# A minibinder for a gamma-butyrobetaine hydroxylase-like domain

A loop glutamine, ringed by binder side chains, marks this site on the gamma-butyrobetaine hydroxylase-like N-terminal domain-containing protein from Chloroflexota. All structures and binding effects described here are computed, not measured.

Target sequence: MNLKELPQKITLNKKEQHLEIAWQDGHLSQYPFSLLRAACPCATCRGGHENMRSEPDPLVFDMTLADSPATQVEQVEMAGQYAITIHFQDGHHYGIYTWHFLRLLCPCPSCRSRVQGE

Starting 87-residue binder: QSERLKREARELFEEQLRSQKWEERDIIATLPIDYRGLLRRFVRLFRQAKRAGDEELIQFFRRLQRQNFPQYSDEALEDLARQFEGQ

Structure prediction before any mutation:
């Protein structure tokens, strides 16, 4: 296991509408709220328990979600020491975003090319 | 002392949770996470449990590990602790 999937600090920026994670390896990931909603890993958002994965669906990077309460974040909470939950303005809060999931969801060009090559 | 080690381990994670509070300034909120301190102290306690050879105590620490670090094996935690010691 490596420091690439262990956060040092999380920043919720409601003005810019993104979540930032500073990882222990020095990488900084910035996630638009719309991406977090599109990638929500809960059973309902994935279309059933049989479609749940520890990794984000790569199609989320091609999705365009309209600005709405469903794509606005109210708060973020720790789940144990291994994940977060995200509470959206429409009341949705069922996804457990593990550090592994979030690192693979990083939209920066270098992280995107690494995921696509898998 | 088996009960002392269990108490110290439970207190460690309780203290971690209490320290994980959002620091808000206006519409920006920041959550610092001290994994370095947490992992170093947990591994130190777990080593003591392993040296004691008390299987029930070892399983107690493994349950805490799975509850809080389900992504890590014993070997991974040891490796991370060594990496933090080298800093």
């Amino acid at each position: 296991m490596n420091l690439k999937e262990l956060p040092q600090k999380i920043t919720l920026n409601k003005k810019e509408q993104h979540l930032e994670i500073a990882w222990q390896d020095g990488h900084l990931s910035q996630y638009p709220f719309s991406l977090l909603r599109a990638a929500c890993p809960c059973a309902t958002c994935r279309g059933g328990h049989e479609n749940m994965r520890s990794e984000p669906d790569p199609l989320v990077f091609d999705m365009t979600l309209a600005d709405s309460p469903a794509t606005q974040v109210e708060q973020v909470e720790m789940a144990g020491q291994y994940a977060i939950t995200i509470h959206f303005q429409d009341g949705h809060h069922y996804g457990i975003y593990t550090w592994h999931f979030l690192r693979l969801l990083c939209p920066c060009p270098s992280c995107r090319s690494r995921v696509q090559g898998e | 002392q088996s009960e002392r080690l269990k108490r110290e381990a439970r207190e460690l994670f309780e203290e971690q949770l209490r320290s994980q509070k959002w620091e808000e300034r206006d519409i920006i909120a920041t959550l610092p996470i001290d994994y370095r301190g947490l992992l170093r102290r947990f591994v130190r306690l777990f080593r003591q449990a392993k040296r004691a050879g008390d299987e029930e105590l070892i399983q107690f620490f493994r349950r805490l590990q799975r509850q809080n670090f389900p992504q890590y094996s014993d070997e991974a935690l040891e490796d991370l602790a060594r990496q933090f010691e080298g800093q």

That glutamine is the target's Gln81. The binder also lays a strand alongside the target's, forming backbone hydrogen bonds with target residues Gln8, Ile10 and Leu12. Each variant is compared with the reference, meaning the best design so far.

1. With P32E, the binder ends up with better predicted binding, and the swap enters the reference. In the binder's strand, Pro32 only grazes the target's Gln8 and Lys9, whereas Glu32 rests against Lys9. Opposite charges probably help, as may removing a proline from a strand.

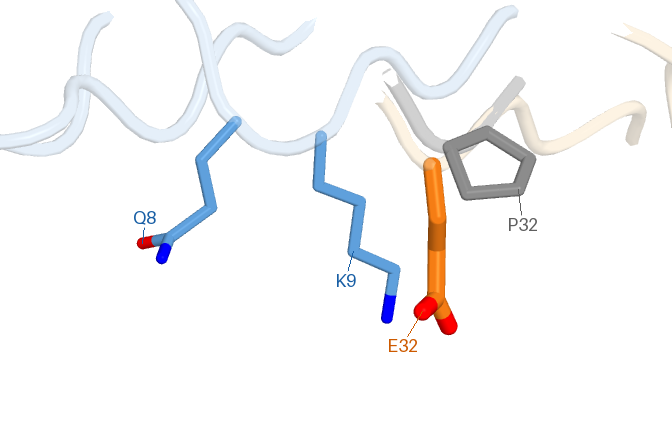
P32E beside target Gln8 and Lys9, with the old side chain gray, the new one orange and target residues blue. Only one of the repeated predictions is pictured each time, with dashes for its possible hydrogen bonds; a bond that most other predictions lack is treated as absent in the text.

2. All told, the Y35F variant is predicted to bind much as the reference does, and is not kept. In the binder's second helix, Phe35 loses tyrosine's hydrogen bonds to target Gln81 but still lies against target Leu6, Pro7, Gln81 and Trp99. The hydroxyl seems dispensable here, though new contacts from binder Gln20 and Trp22 may compensate.

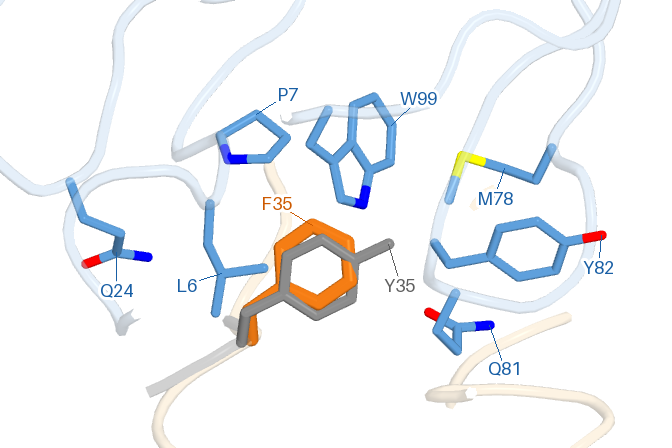
Y35F among target Leu6, Pro7, Gln81 and Trp99.

3. Under Q20L, modelled binding is worse. The binder's loop residue trades a hydrogen bond to target Gln81 for contact with target Ile10, Leu12 and Val76, including a backbone bond to Val76. Binder Trp22 loses its hold on that isoleucine and valine, suggesting that leucine competes for an occupied patch.

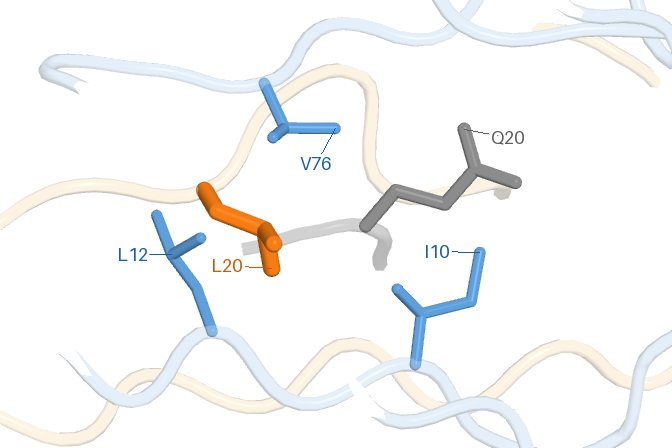
Q20L near target Ile10, Leu12 and Val76, with the old binder laid onto the new pose.

4. The predicted effect of L31F/Q71W on affinity is strongly detrimental. Phe31 keeps the strand leucine's contacts and adds packing against target Ile10 and Val76, while loop residue Trp71 meets target Tyr82 and Thr98. Elsewhere, binder Gln20, Trp22 and Ile27 lose contacts, so the added bulk may unsettle the fit, though neither swap can be singled out.

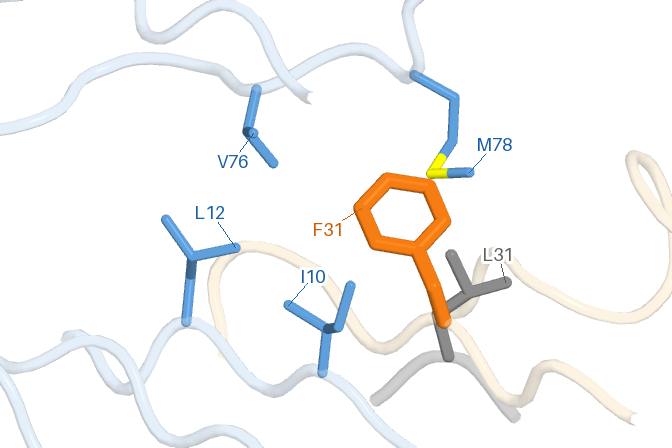
L31F beside target Ile10, Leu12, Val76 and Met78.

5. Variant I33V/A76R brings a large predicted loss of affinity. In the strand, Val33 retains the backbone bond to target Gln8 but lacks isoleucine's reach to target Ile10 and Met78. In the fourth helix, Arg76 only skims target Met1, where alanine sits snugly. Either loss of nonpolar contact could be responsible.

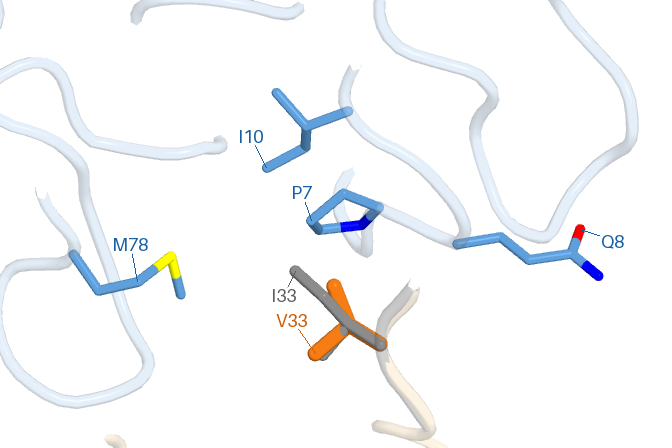
I33V with target Pro7, Gln8, Ile10 and Met78.

6. After F13N/P70G, the binder is expected to hold the target far more loosely than the reference does. Beforehand, Phe13 in the first helix brushes target Gln81, and loop residue Pro70 leans on target Tyr82. The variant cannot be placed reliably, so contacts offer no explanation, although either swap might loosen the binder's fold.

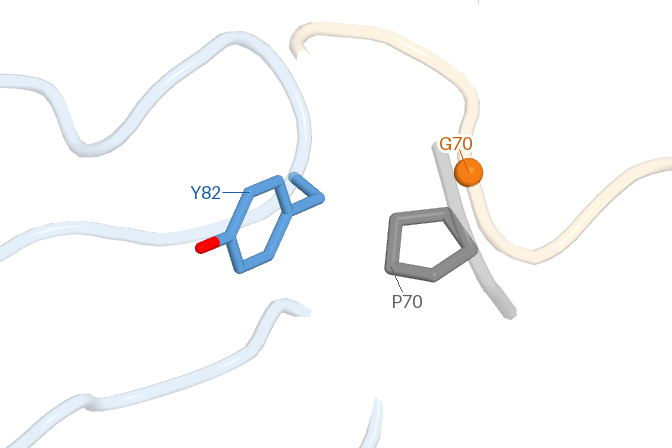
P70G beside target Tyr82.

7. As for Q20A/Y35F, the binder ends up with worse predicted binding. Ala20 makes no lasting contact, and Phe35 keeps its packing, but both lose their hydrogen bonds to target Gln81. Since Y35F alone is neutral, the cost probably comes from removing binder Gln20, by itself or together with the hydroxyl.

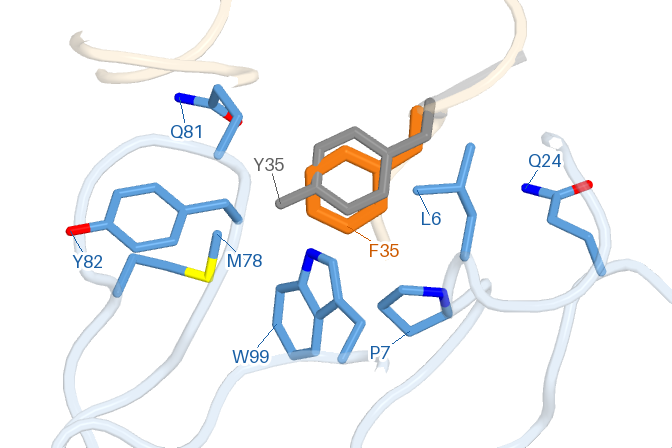
Y35F amid target Leu6, Pro7, Met78, Gln81 and Trp99.

8. All told, the N68L variant is computed to bind far more weakly. Asn68, in the binder's third helix, nestles against target Gln81 and shares a backbone hydrogen bond with it, whereas Leu68 hardly reaches it. Because the lost bond joins main-chain atoms, asparagine may act by positioning the local backbone.

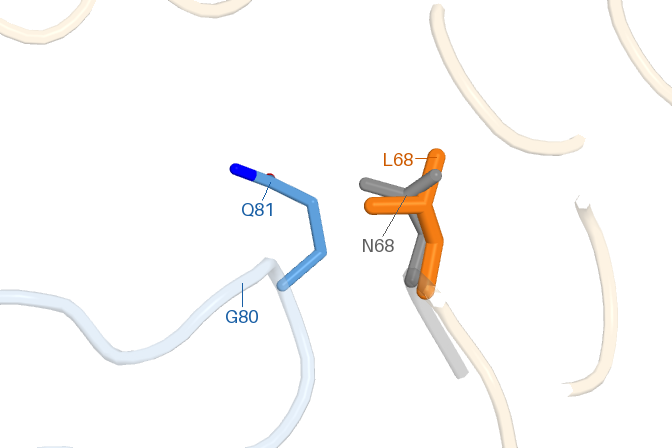
N68L next to target Gly80 and Gln81.

9. Under R36L, predicted binding is worse. In the second helix, Leu36 preserves arginine's contact with target Leu3 and adds target Gln24. The local contacts do not explain the decline, though binder Ala76 and Leu80 do lose their packing against the target's N-terminal segment.

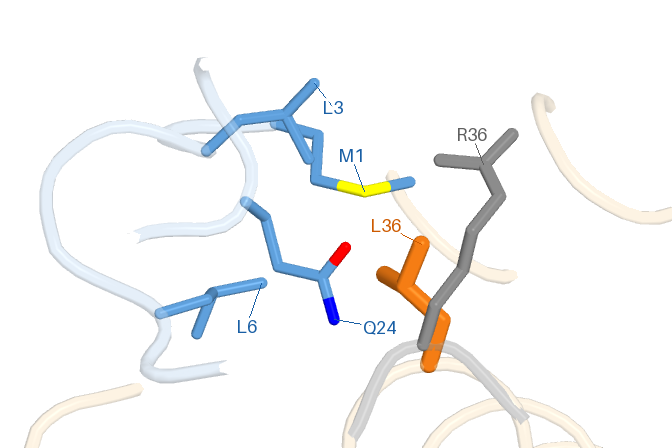
R36L with target Met1, Leu3, Leu6 and Gln24.

10. The expected effect of Q20E/L38F on affinity is detrimental. Like the residues they replace, Glu20 hydrogen-bonds to target Gln81 and Phe38, in the second helix, presses against it. A new charge or a larger ring may suit this crowded spot poorly, but the contacts cannot say which.

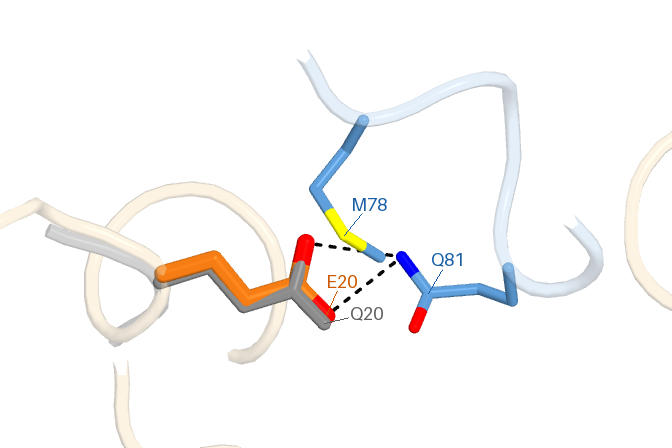
Q20E near target Met78 and Gln81.

11. Variant F13Q/R36A gives a large loss in computed affinity. It removes side chains that lie near target Gln81 and against target Leu3, and no dependable bound structure emerges. As in variant 6, binder Phe13 turns polar, hinting at a structural role, but a second swap again clouds the inference.

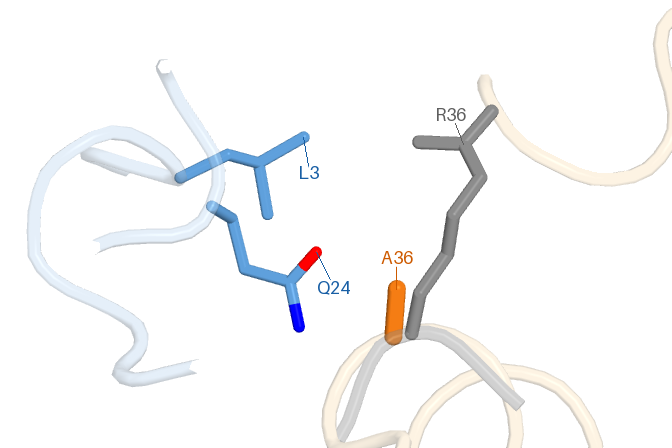
R36A beside target Leu3 and Gln24.

12. After F13W/E32L, the binder is predicted to grip more loosely than the reference. Trp13 makes fuller contact with target Gln81 than phenylalanine does, and Leu32 still touches target Lys9 but cannot complement its charge. Lost attraction would agree with variant 1, although the bulkier tryptophan may also contribute.

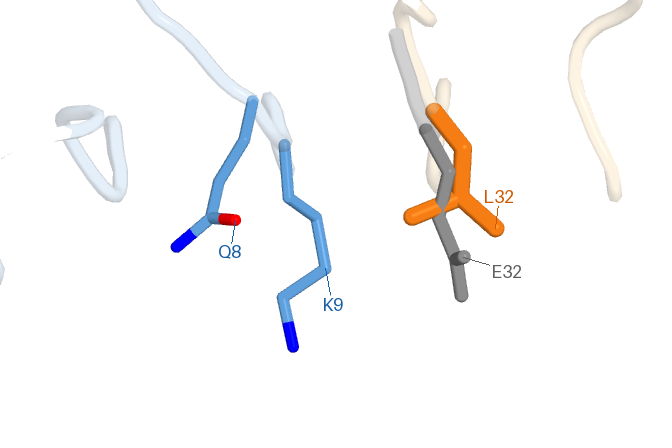
E32L alongside target Gln8 and Lys9.

13. With L31K, the binder ends up with far worse modelled binding. Lys31 keeps leucine's backbone bond to target Ile10 and its contact with target Met78. The likely penalty is chemical: a charged group gives up favorable contact with water when it lies on a nonpolar surface.

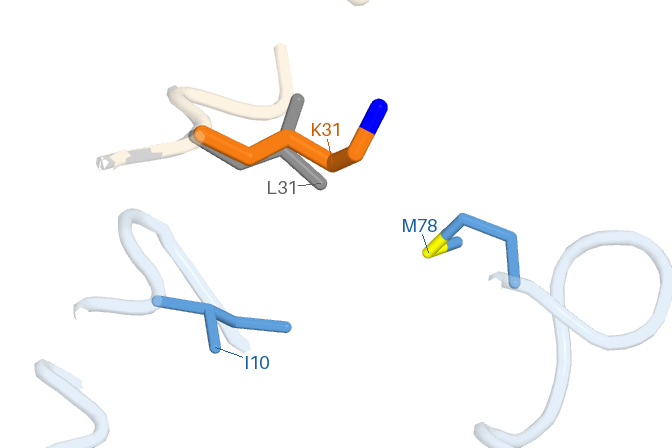
L31K by target Ile10 and Met78.

14. All told, the W22F/Y72N variant is predicted to bind more strongly, and both loop swaps join P32E in the reference. Phe22 covers target Leu12 as well as the Ile10 and Val76 that tryptophan reaches, while Asn72 keeps tyrosine's contact with target Met1. The smaller ring may seat better, but neither swap is tested alone.

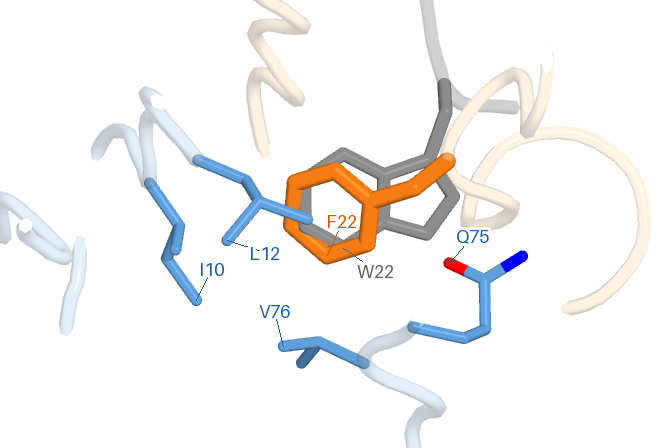
W22F against target Ile10, Leu12, Gln75 and Val76.

15. Under Q16H/L17E, computed binding is far worse. In the first helix, His16 turns a glancing contact with target Gln81 into a hydrogen bond, while Glu17, like leucine, stays marginal. However, binder Asn68 loses its backbone bond to that glutamine, and binder Phe22 leaves target Leu12. Replacing leucine with a charge may disturb the binder's packing, though histidine could share the blame.

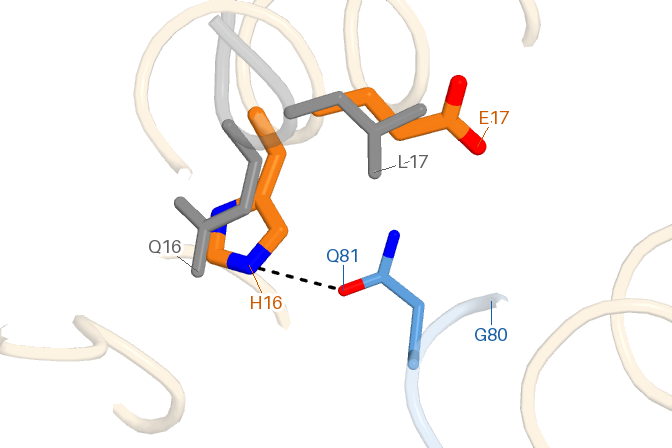
Q16H/L17E near target Gly80 and Gln81.

16. No appreciable effect on affinity is expected from Q71E, and the reference stands. Glutamine and glutamate alike only skirt target Thr98 from this binder loop, so the added charge probably remains in water.

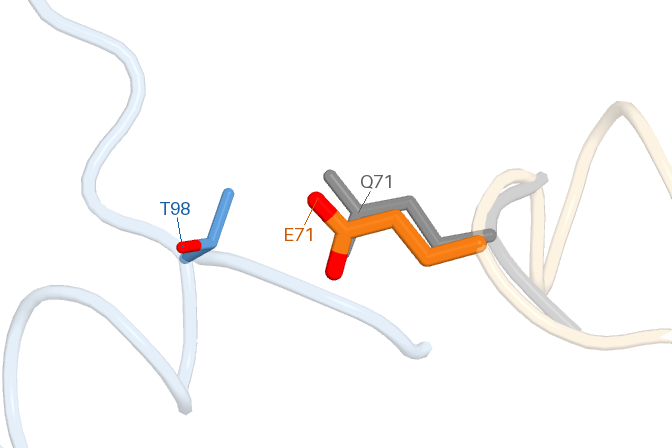
Q71E beside target Thr98.

17. Variant N68S/L77I shows a large predicted affinity loss. Ser68 still touches target Gln81 but lacks the backbone bond, while position 77 in the fourth helix remains at the fringe of target Met1. The parallel with N68L points toward the loss of asparagine, without isolating it.

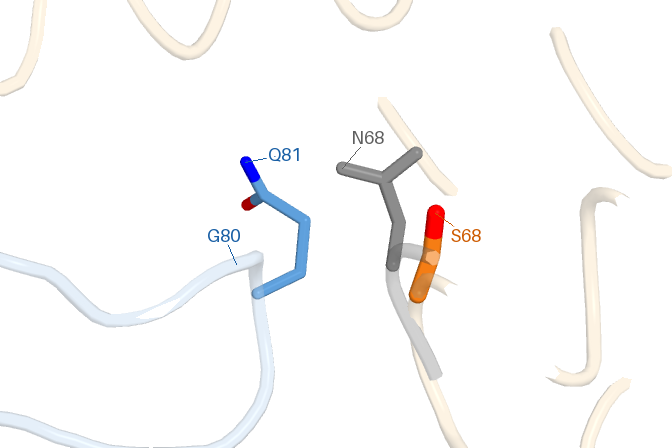
N68S with target Gly80 and Gln81.

18. After L31Y, the modelled hold on the target is looser than that of the reference. Tyr31 keeps the backbone bond to target Ile10, adds packing there and hydrogen-bonds to the backbone of target Val76. Binder Glu24, however, comes close to the like-charged target Glu74. That repulsion, or the ring's bulk, may outweigh the new contacts.

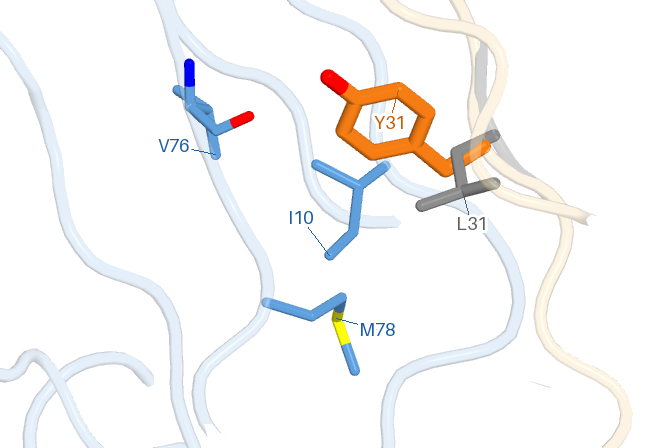
L31Y among target Ile10, Val76 and Met78.

The best design overall is variant 14, which carries W22F/P32E/Y72N. It is predicted to bind far better than the starting design, and its interface is modelled with confidence.

Final sequence: QSERLKREARELFEEQLRSQKFEERDIIATLEIDYRGLLRRFVRLFRQAKRAGDEELIQFFRRLQRQNFPQNSDEALEDLARQFEGQ

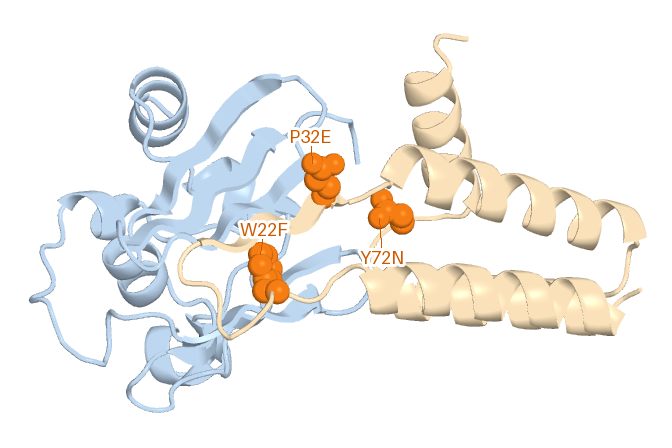
The final complex, with the target pale blue, the binder pale orange and the side chains changed from the start as orange spheres.

The predictions favor a binder that pairs its strand with the target's and covers the adjoining nonpolar patch of Ile10, Leu12, Val76 and Met78. On the binder, that means leucine at 31 and, judging from paired swaps, phenylalanine at 22 and isoleucine at 33. Glutamate at 32 suits the target's Lys9. Around target Gln81, the preferred binder residues are glutamine at 20 and asparagine at 68, with either tyrosine or phenylalanine at 35.

The predictions disfavor lysine or an aromatic ring at binder position 31, and leucine at 20, 36 or 68. Less certainly, they warn against polar replacements for binder Phe13 and Leu17 and against glycine for Pro70. Extra contacts alone are a poor guide, since several variants gain them while losing predicted affinity.